Client: The target is a bacterial DUF4258 domain-containing protein: MKIQYSKHALAKIEERKIDKTLIERVLINAELTFYDIVNRTFVGISKVKIQEFETNLVVVYTKSEENFKIVTVYPCKNIEKEIKAKEKNRWIRI

The starting nanobody, numbered sequentially along its chain, is: QVQLQESGGGLVQAGDSLRLSCTTSGSIASFYLMGWFRQAPGEEREFGASILRSGSTNYADSVKGRFTISRDNAKNTVYLQMNSLKAEDTAVYYCAALEQDIDTGELRRFYWGQGTQVTVSS

The predicted pose of the binder on its target:
């Protein structure tokens, strides 16, 4: 498995002090996975712990065979609200 | 390229049933996901139902329990059985498909059909 990070994703990782091993876990075994039909990206979501706080990590990525490119990452407290908003016309559950 | 052809739309009364069909020009096996979206006048196109190659289905809350998505792989066709239709179900219904490259497994193009009008009168 080869993982590349966009400049934007690297900036978010450093800003939020996200452990890259958490991102790798989401790529391998996300609790929820969507396809974003607007951006043409995968969206993997799992509950994680970042700096003592429980949250949801949203990983936006593209994939070709075993090659992943991380487009962006962000923690999301209220993941249910995010999913409800995005599932209307953007995120397709896969 | 891939074409999706919807059929089965029309004018019905509230409480009626209607079955939409969507036939693909290529093999249905090339699609990881097929589904139905709908667009009411003045609104954004919204998710209705989806079916994965595996057979797993997903529904929007507004149609759950009334609509059923299914497919017939031999006919390269996906169906939407719509029961207990309501006026708010009035919309253009679009077939959709997410193509998967069979060699790499990469999800590629998302295709839309032309749409079929469903009108539910009170």
């Amino acid at each position: 498995m080869k993982i590349q990070y966009s400049k934007h994703a690297l900036a978010k990782i450093e800003e939020r002090k996200i452990d890259k091993t958490l991102i790798e876990r989401v790529l391998i075994n996300a609790e929820l996975t969507f396809y974003d039909i607007v951006n043409r990206t995968f969206v993997g979501i799992s509950k994680v712990k970042i700096q003592e706080f429980e949250t949801n990590l949203v990983v936006v990525y593209t994939k070709s065979e075993e090659n992943f490119k991380i487009v962006t990452v962000y923690p999301c407290k209220n993941i249910e609200k995010e999913i409800k908003a995005k599932e209307k016309n953007r995120w397709i559950r896969i | 390229q891939v074409q999706l052809q919807e059929s089965g739309g029309g004018l019905v009364q509230a409480g009626d049933s209607l079955r939409l069909s969507c036939t693909t020009s290529g093999s249905i096996a090339s699609f990881y996901l097929m589904g139905w979206f709908r667009q009411a006048p003045g609104e954004e196109r919204e998710f209705g139902a989806s079916i994965l190659r595996s057979g797993s289905t997903n529904y929007a809350d507004s149609v759950k329990g009334r609509f059923t998505i299914s497919r017939d792989n031999a006919k390269n066709t996906v169906y939407l059985q719509m029961n207990s239709l309501k006026a708010e179900d009035t919309a253009v219904y679009y077939c959709a498909a997410l193509e998967q490259d069979i060699d790499t497994g990469e999800l590629r193009r998302f295709y839309w059909g032309q749409g079929t009008q469903v009108t539910v009168s009170s």

Consultant: Every structure and binding outcome here is computed, with no measurement behind it.

Client: The binder's Asn58, in CDR2, only grazes the target's Glu87 and Arg93. Would Asn58Tyr tighten or loosen the predicted grip?

Consultant: Neither, likely. The tyrosine rests against Arg93, as aromatic rings often do with arginine, but the added contact brings no clear benefit. The starting design remains the baseline.

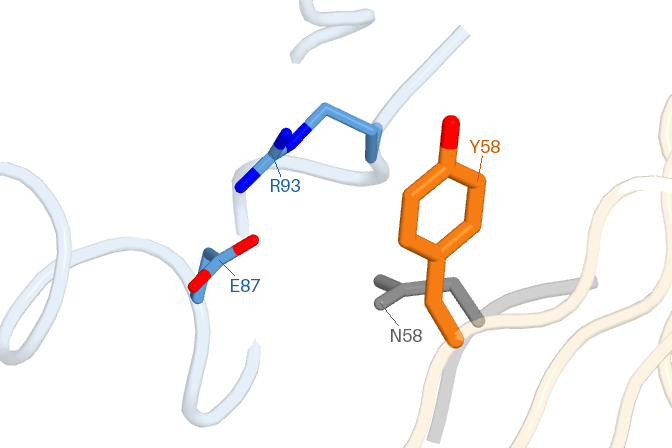
Asn58Tyr near the target's Glu87 and Arg93, with the old side chain gray, the new one orange and target residues blue. In every panel, a dashed line is a polar contact in that particular model; only those that persist from model to model count as bonds in the text.

Client: Tyr32, in the binder's CDR1, lies against Ile94, the last residue of the target chain. Evaluate Tyr32Phe: better binder, worse binder, or equivalent?

Consultant: Equivalent, as predicted. Phenylalanine keeps the contact with Ile94, which suggests that the tyrosine's hydroxyl contributes little. The baseline keeps Tyr32.

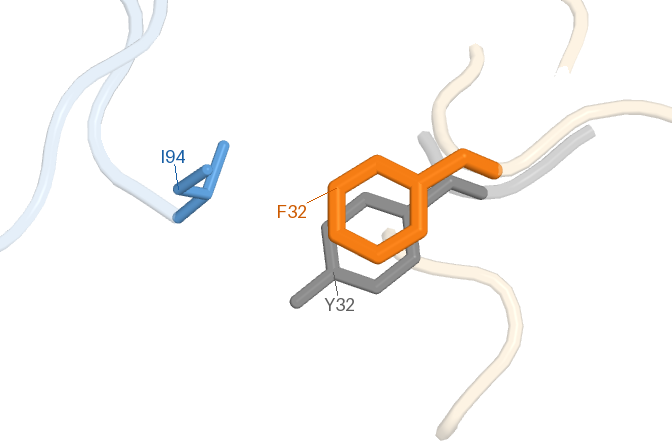
Tyr32Phe beside the target's Ile94.

Client: Phe110, in the binder's CDR3, touches both Ile37 and Ile92 of the target. Which direction does predicted binding move with Phe110Val?

Consultant: Sharply downward, and the design has no reliable docked arrangement. Valine is hydrophobic but much shorter, so it probably cannot span the two isoleucines as the ring does. Phe110 stays.

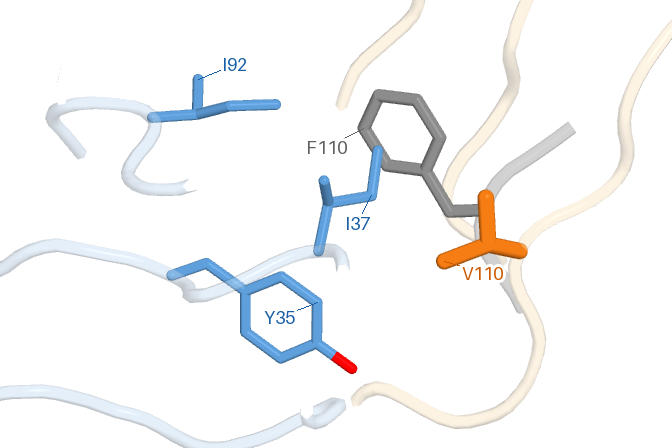
Phe110Val with the target's Tyr35, Ile37 and Ile92.

Client: Also in CDR3, Leu107 sits against Tyr35 and Phe42, two aromatic residues on the target's strands. Would Leu107Ile strengthen or weaken the modelled hold?

Consultant: Strengthen it. Isoleucine keeps both contacts, and the binder's Thr104 gains a backbone-to-backbone hydrogen bond with the target's Glu65. Isoleucine branches closer to the main chain than leucine does, which may steady CDR3 in a shape that allows this bond. Leu107Ile joins the baseline.

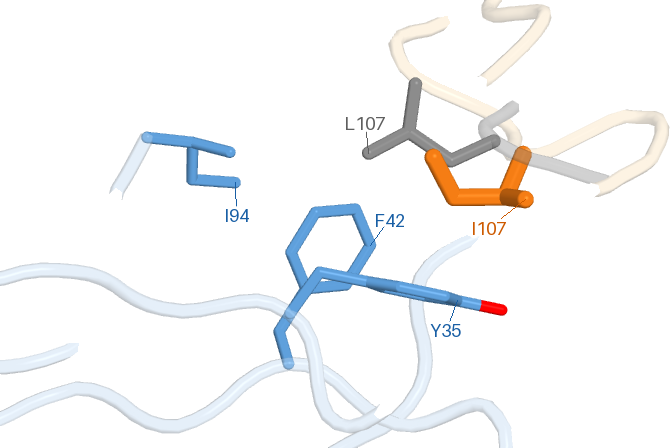
Leu107Ile with the target's Tyr35, Phe42 and Ile94.

Client: With Ile107 in place, Phe110 still touches the target's Ile37 and Ile92. Is Phe110Val on this baseline predicted to be better, worse, or equivalent?

Consultant: Worse, though this time the design does settle on the target. Valine reaches Ile37 but not Ile92, supporting the idea that it is too short. A new contact between the binder's Thr104 and the target's Ser64 does not compensate, and the substitution is dropped.

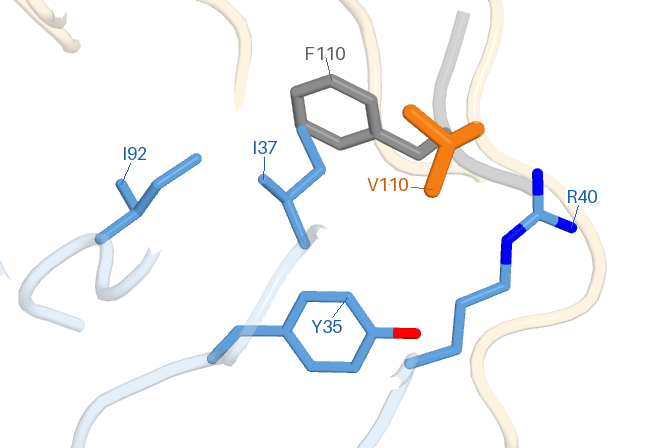
Phe110Val in the Ile107 design, with the target's Tyr35, Ile37, Arg40 and Ile92.

Client: Where does computed binding go if that ring between the two target isoleucines is replaced through Phe110Pro?

Consultant: A long way down. Proline touches the target's Ile37 and Arg40 but misses Ile92. The binder's Arg109 also meets Arg40, while its framework Glu46 loses contact with the target's Lys88. Proline is short and restricts the backbone, so it may both leave a gap and distort the loop. The baseline is unchanged.

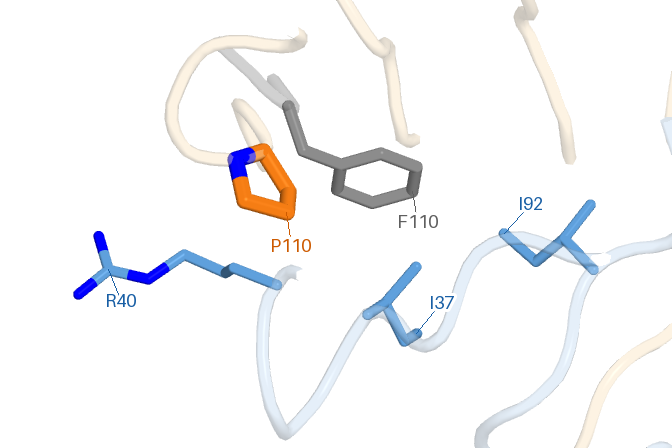
Phe110Pro with the target's Ile37, Arg40 and Ile92.

Client: The binder's Ile107 rests on the target's Tyr35 and Phe42. Would Ile107Pro tighten or loosen the grip in the predictions?

Consultant: Loosen it. Proline still touches both rings, and the binder's Glu106 picks up a contact with the target's Lys63, but the backbone hydrogen bond from Thr104 to the target's Glu65 disappears. The loop shape that this position supports seems to matter beyond its direct contacts. Ile107 is retained.

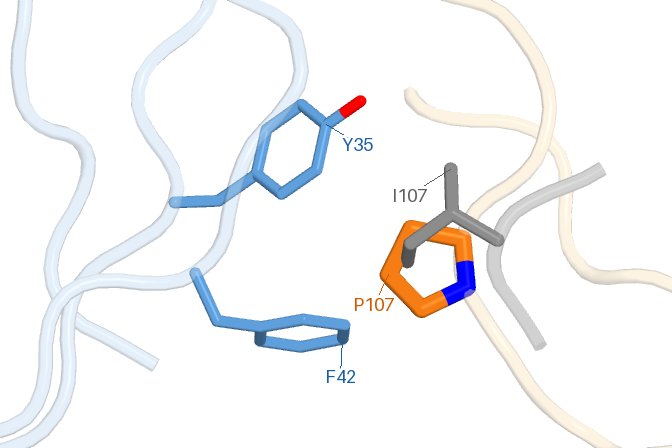
Ile107Pro against the target's Tyr35 and Phe42.

Client: Arg109, in the binder's CDR3, has no consistent contact with the target. Evaluate Arg109Gly: is the expected binding better, worse, or equivalent?

Consultant: Better. Glycine makes no consistent contact either, and the binder's framework Phe37 even loses its contact with the target's Ile37, so the contacts do not explain the gain. Glycine might let the backbone relax next to Phe110, or removing a positive charge might help, but both are conjecture. Arg109Gly is carried forward alongside Leu107Ile.

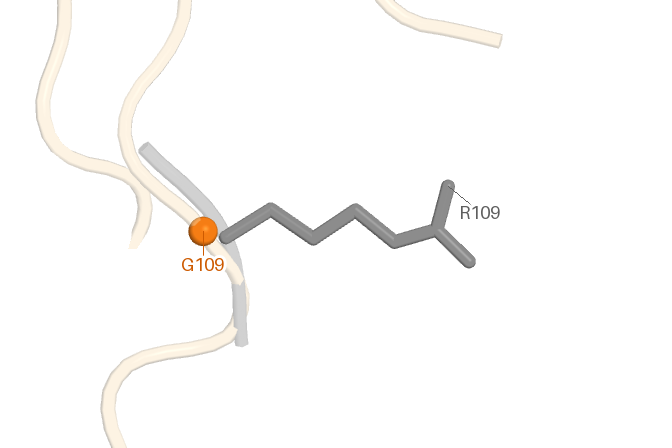
Arg109Gly, with no target residue close enough to be drawn.

Client: Back to the binder's Phe110 and its partners on the target, Ile37 and Ile92. Which way does modelled binding move with Phe110Tyr?

Consultant: Steeply downward, with no trustworthy placement on the target. The only addition is a hydroxyl, which may crowd the site or end up buried without a hydrogen-bonding partner. An aromatic ring alone is apparently not enough, and phenylalanine stays.

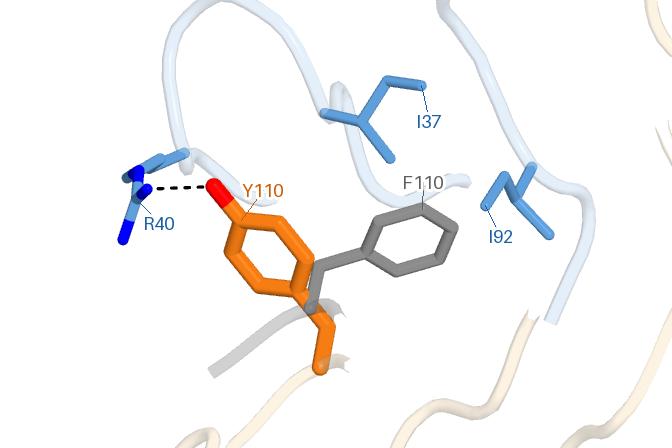
Phe110Tyr with the target's Ile37, Arg40 and Ile92.

Client: Ile107 still contacts the target's Tyr35 and Phe42. Now that Gly109 is present, would the reversal Ile107Leu firm up or slacken the predicted grip?

Consultant: Slacken it. Leucine touches the same rings, and the binder's Phe37 and Phe47 gain contacts with the target's Ile37 and Ile92, respectively. Yet Thr104 again loses its backbone bond to the target's Glu65. That bond appears with isoleucine and not with leucine or proline, making it a plausible source of the advantage. The baseline keeps Ile107.

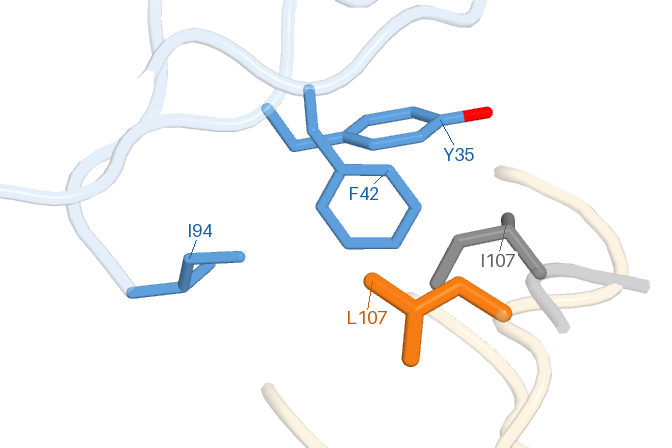
Ile107Leu with the target's Tyr35, Phe42 and Ile94.

Client: Leu33, in the binder's CDR1, nestles against Ile92 on a target strand. Does Leu33Lys give a better, worse, or equivalent binder in the predictions?

Consultant: A much worse one, for which no dependable complex emerges. Lysine brings a charge to a hydrophobic contact, where shedding its surrounding water would be costly, and it also gives up leucine's branched shape. The substitution is set aside.

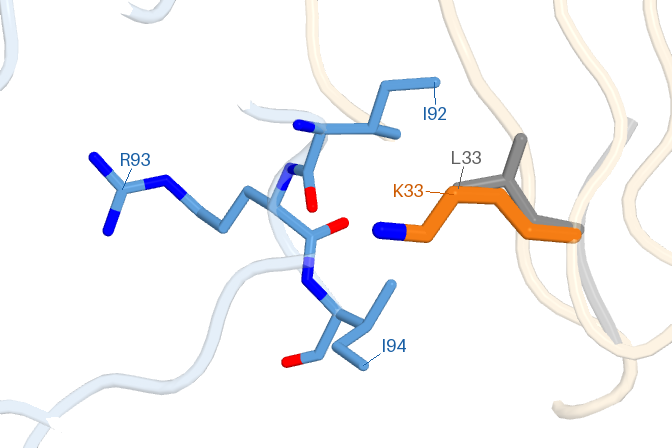
Leu33Lys laid onto the baseline's pose, with the target's Ile92, Arg93 and Ile94.

Client: Glutamine is polar but uncharged. In which direction does Leu33Gln, at the same contact with the target's Ile92, take predicted binding?

Consultant: Far downward, and again the binder finds no convincing position. Charge therefore cannot be the whole explanation. An isoleucine side chain offers an amide no hydrogen bonds, and glutamine also differs from leucine in shape. Leu33 remains.

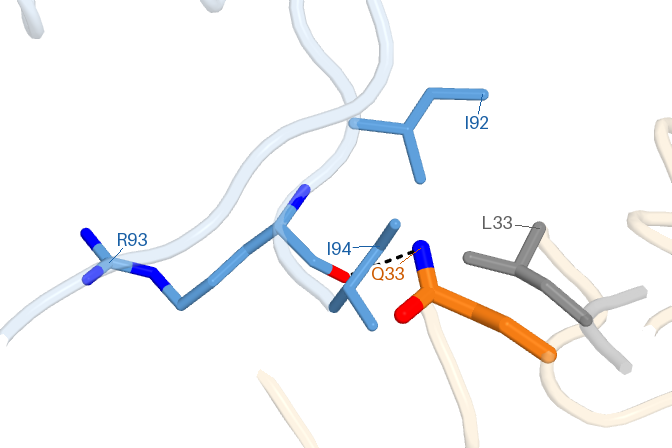
Leu33Gln with the target's Ile92, Arg93 and Ile94.

Client: Would Phe110Met, a flexible hydrophobic side chain in place of the ring on the target's Ile37 and Ile92, tighten or loosen the computed hold?

Consultant: Loosen it. Methionine reaches both isoleucines, but the binder's framework Trp112 loses its contact with Ile37. Reach alone seems insufficient, and the flat, rigid phenyl ring probably fills the space better and helps organize its neighbors. The baseline keeps Phe110.

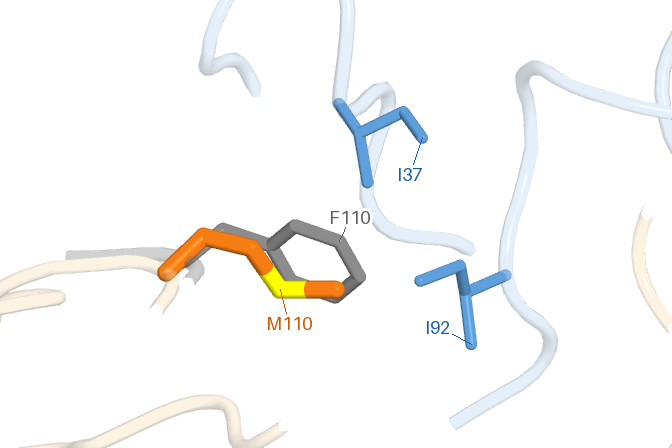
Phe110Met with the target's Ile37 and Ile92.

Client: The binder's Tyr32 still lies on the target's Ile94. Evaluate Tyr32Leu: better, worse, or equivalent in predicted binding?

Consultant: Better. Leucine touches the same residue, so there is no new partner to account for the gain. Since phenylalanine made little difference earlier, losing the hydroxyl is unlikely to be the reason, and a smaller aliphatic side chain may simply fit Ile94 more comfortably than a ring. Tyr32Leu enters the baseline, joining Ile107 and Gly109.

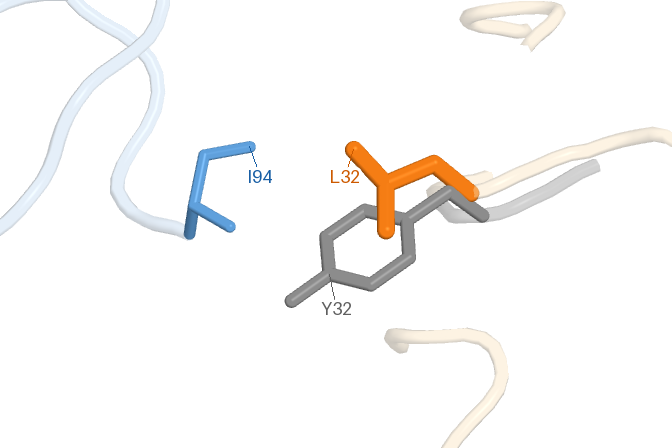
Tyr32Leu beside the target's Ile94.

Client: Leu52, in the binder's CDR2, also touches the target's Ile94. Which direction does expected binding move with Leu52Thr?

Consultant: Nowhere; it stays about flat. Threonine maintains the contact despite being smaller and more polar. This position may be exposed enough to accommodate a hydroxyl, but with no clear gain, Leu52 stays.

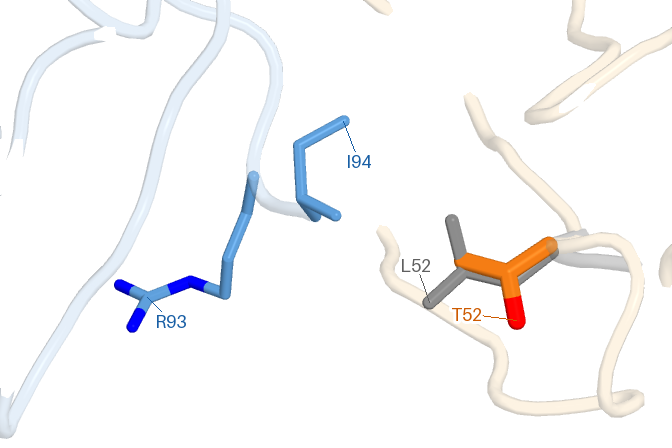
Leu52Thr with the target's Arg93 and Ile94.

Client: The binder's Asn58 only brushes the target's Glu87 and Arg93. Would Asn58Asp strengthen or weaken the modelled grip?

Consultant: Probably neither. Aspartate forms a salt bridge with Arg93, but it also puts a negative charge near Glu87, on a target helix. Attraction and repulsion may cancel, or, given that tyrosine also changed little, the position may just be peripheral. Asn58 is kept.

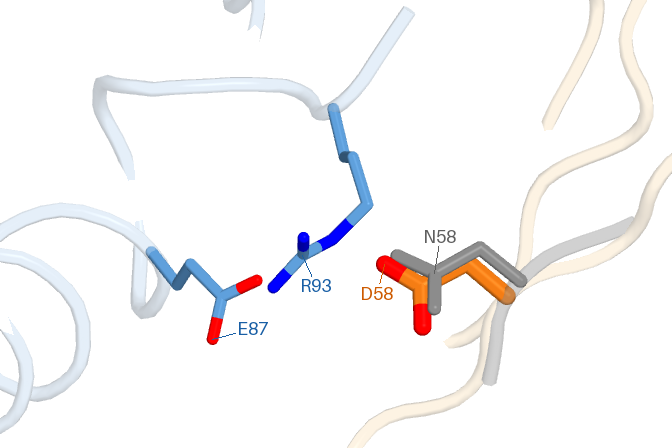
Asn58Asp with the target's Glu87 and Arg93.

Client: Glu106, in the binder's CDR3, leans on the target's Ser64. Is Glu106Asp predicted to make a better, worse, or equivalent binder?

Consultant: An equivalent one. The shorter acid keeps the Ser64 contact and adds a hydrogen bond to the backbone of the target's Glu65. That bond may merely replace one with water, yielding little net benefit. The baseline keeps Glu106.

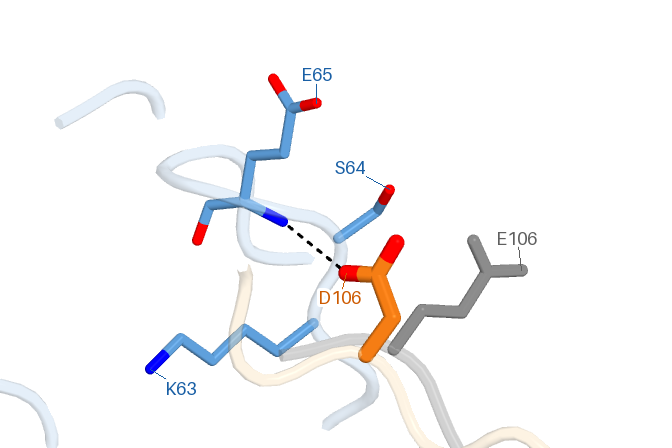
Glu106Asp with the target's Lys63, Ser64 and Glu65.

Client: Which way does predicted binding move with Leu33Met, which keeps the side chain hydrophobic where the binder meets the target's Ile92?

Consultant: Strongly downward, and the binder shifts on the target. Methionine touches the target's Ile37 instead of Ile92. The binder's Leu32 and Leu52 now contact Ile92, and its Phe47 meets the target's Asn89. Meanwhile three framework interactions vanish: Phe37 with the target's Ile92, Glu46 with its Lys88, and the hydrogen bond from Glu44 to its Asn89. Taken with lysine and glutamine, this suggests that leucine's compact, branched shape matters and that hydrophobicity alone is not enough. Leu33 stays.

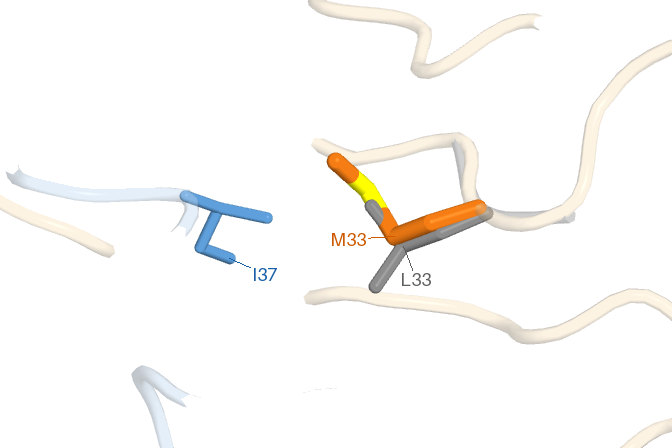
Leu33Met and the target's Ile37, with the baseline binder laid onto the variant's pose.

Client: Which design comes out best overall?

Consultant: The one combining Tyr32Leu, Leu107Ile and Arg109Gly. It is predicted to bind far better than the starting nanobody, and its interface is modelled with confidence.

Its sequence is: QVQLQESGGGLVQAGDSLRLSCTTSGSIASFLLMGWFRQAPGEEREFGASILRSGSTNYADSVKGRFTISRDNAKNTVYLQMNSLKAEDTAVYYCAALEQDIDTGEIRGFYWGQGTQVTVSS

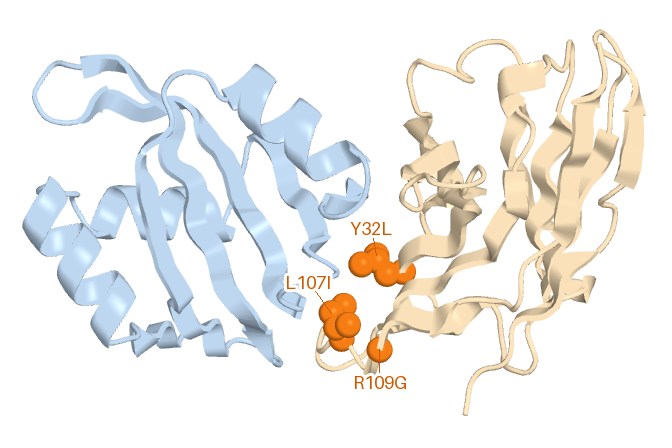
The whole final complex, with the target pale blue, the binder pale orange and the side chains that differ from the start shown as orange spheres.

Client: What does this target want from a binder?

Consultant: The predictions favor closely fitted hydrophobic side chains around the target's Ile37 and Ile92. The binder's Phe110 spans both and Leu33 sits on Ile92, supported by framework Phe37 on Ile92 and Trp112 on Ile37. At the target's Tyr35 and Phe42, they favor isoleucine at binder position 107, which goes with the backbone bond between the binder's Thr104 and the target's Glu65. Leucine is preferred to an aromatic ring at binder position 32, against the target's Ile94, and glycine to arginine at 109, though the reason for that is unclear.

The final model also has the binder's Leu98 on the target's Tyr35, Glu44 hydrogen-bonded to its Asn89, and both a Glu46 salt bridge and a Phe47 backbone bond to its Lys88. These positions were not varied, so their individual worth is unknown. Binder positions 52, 58 and 106 tolerate the substitutions tried, but an extra salt bridge or hydrogen bond at the latter two brings no clear predicted gain.

The predictions argue against charged, polar or unbranched replacements for Leu33, against shorter, more flexible or hydroxyl-bearing replacements for Phe110, and against proline at either 107 or 110.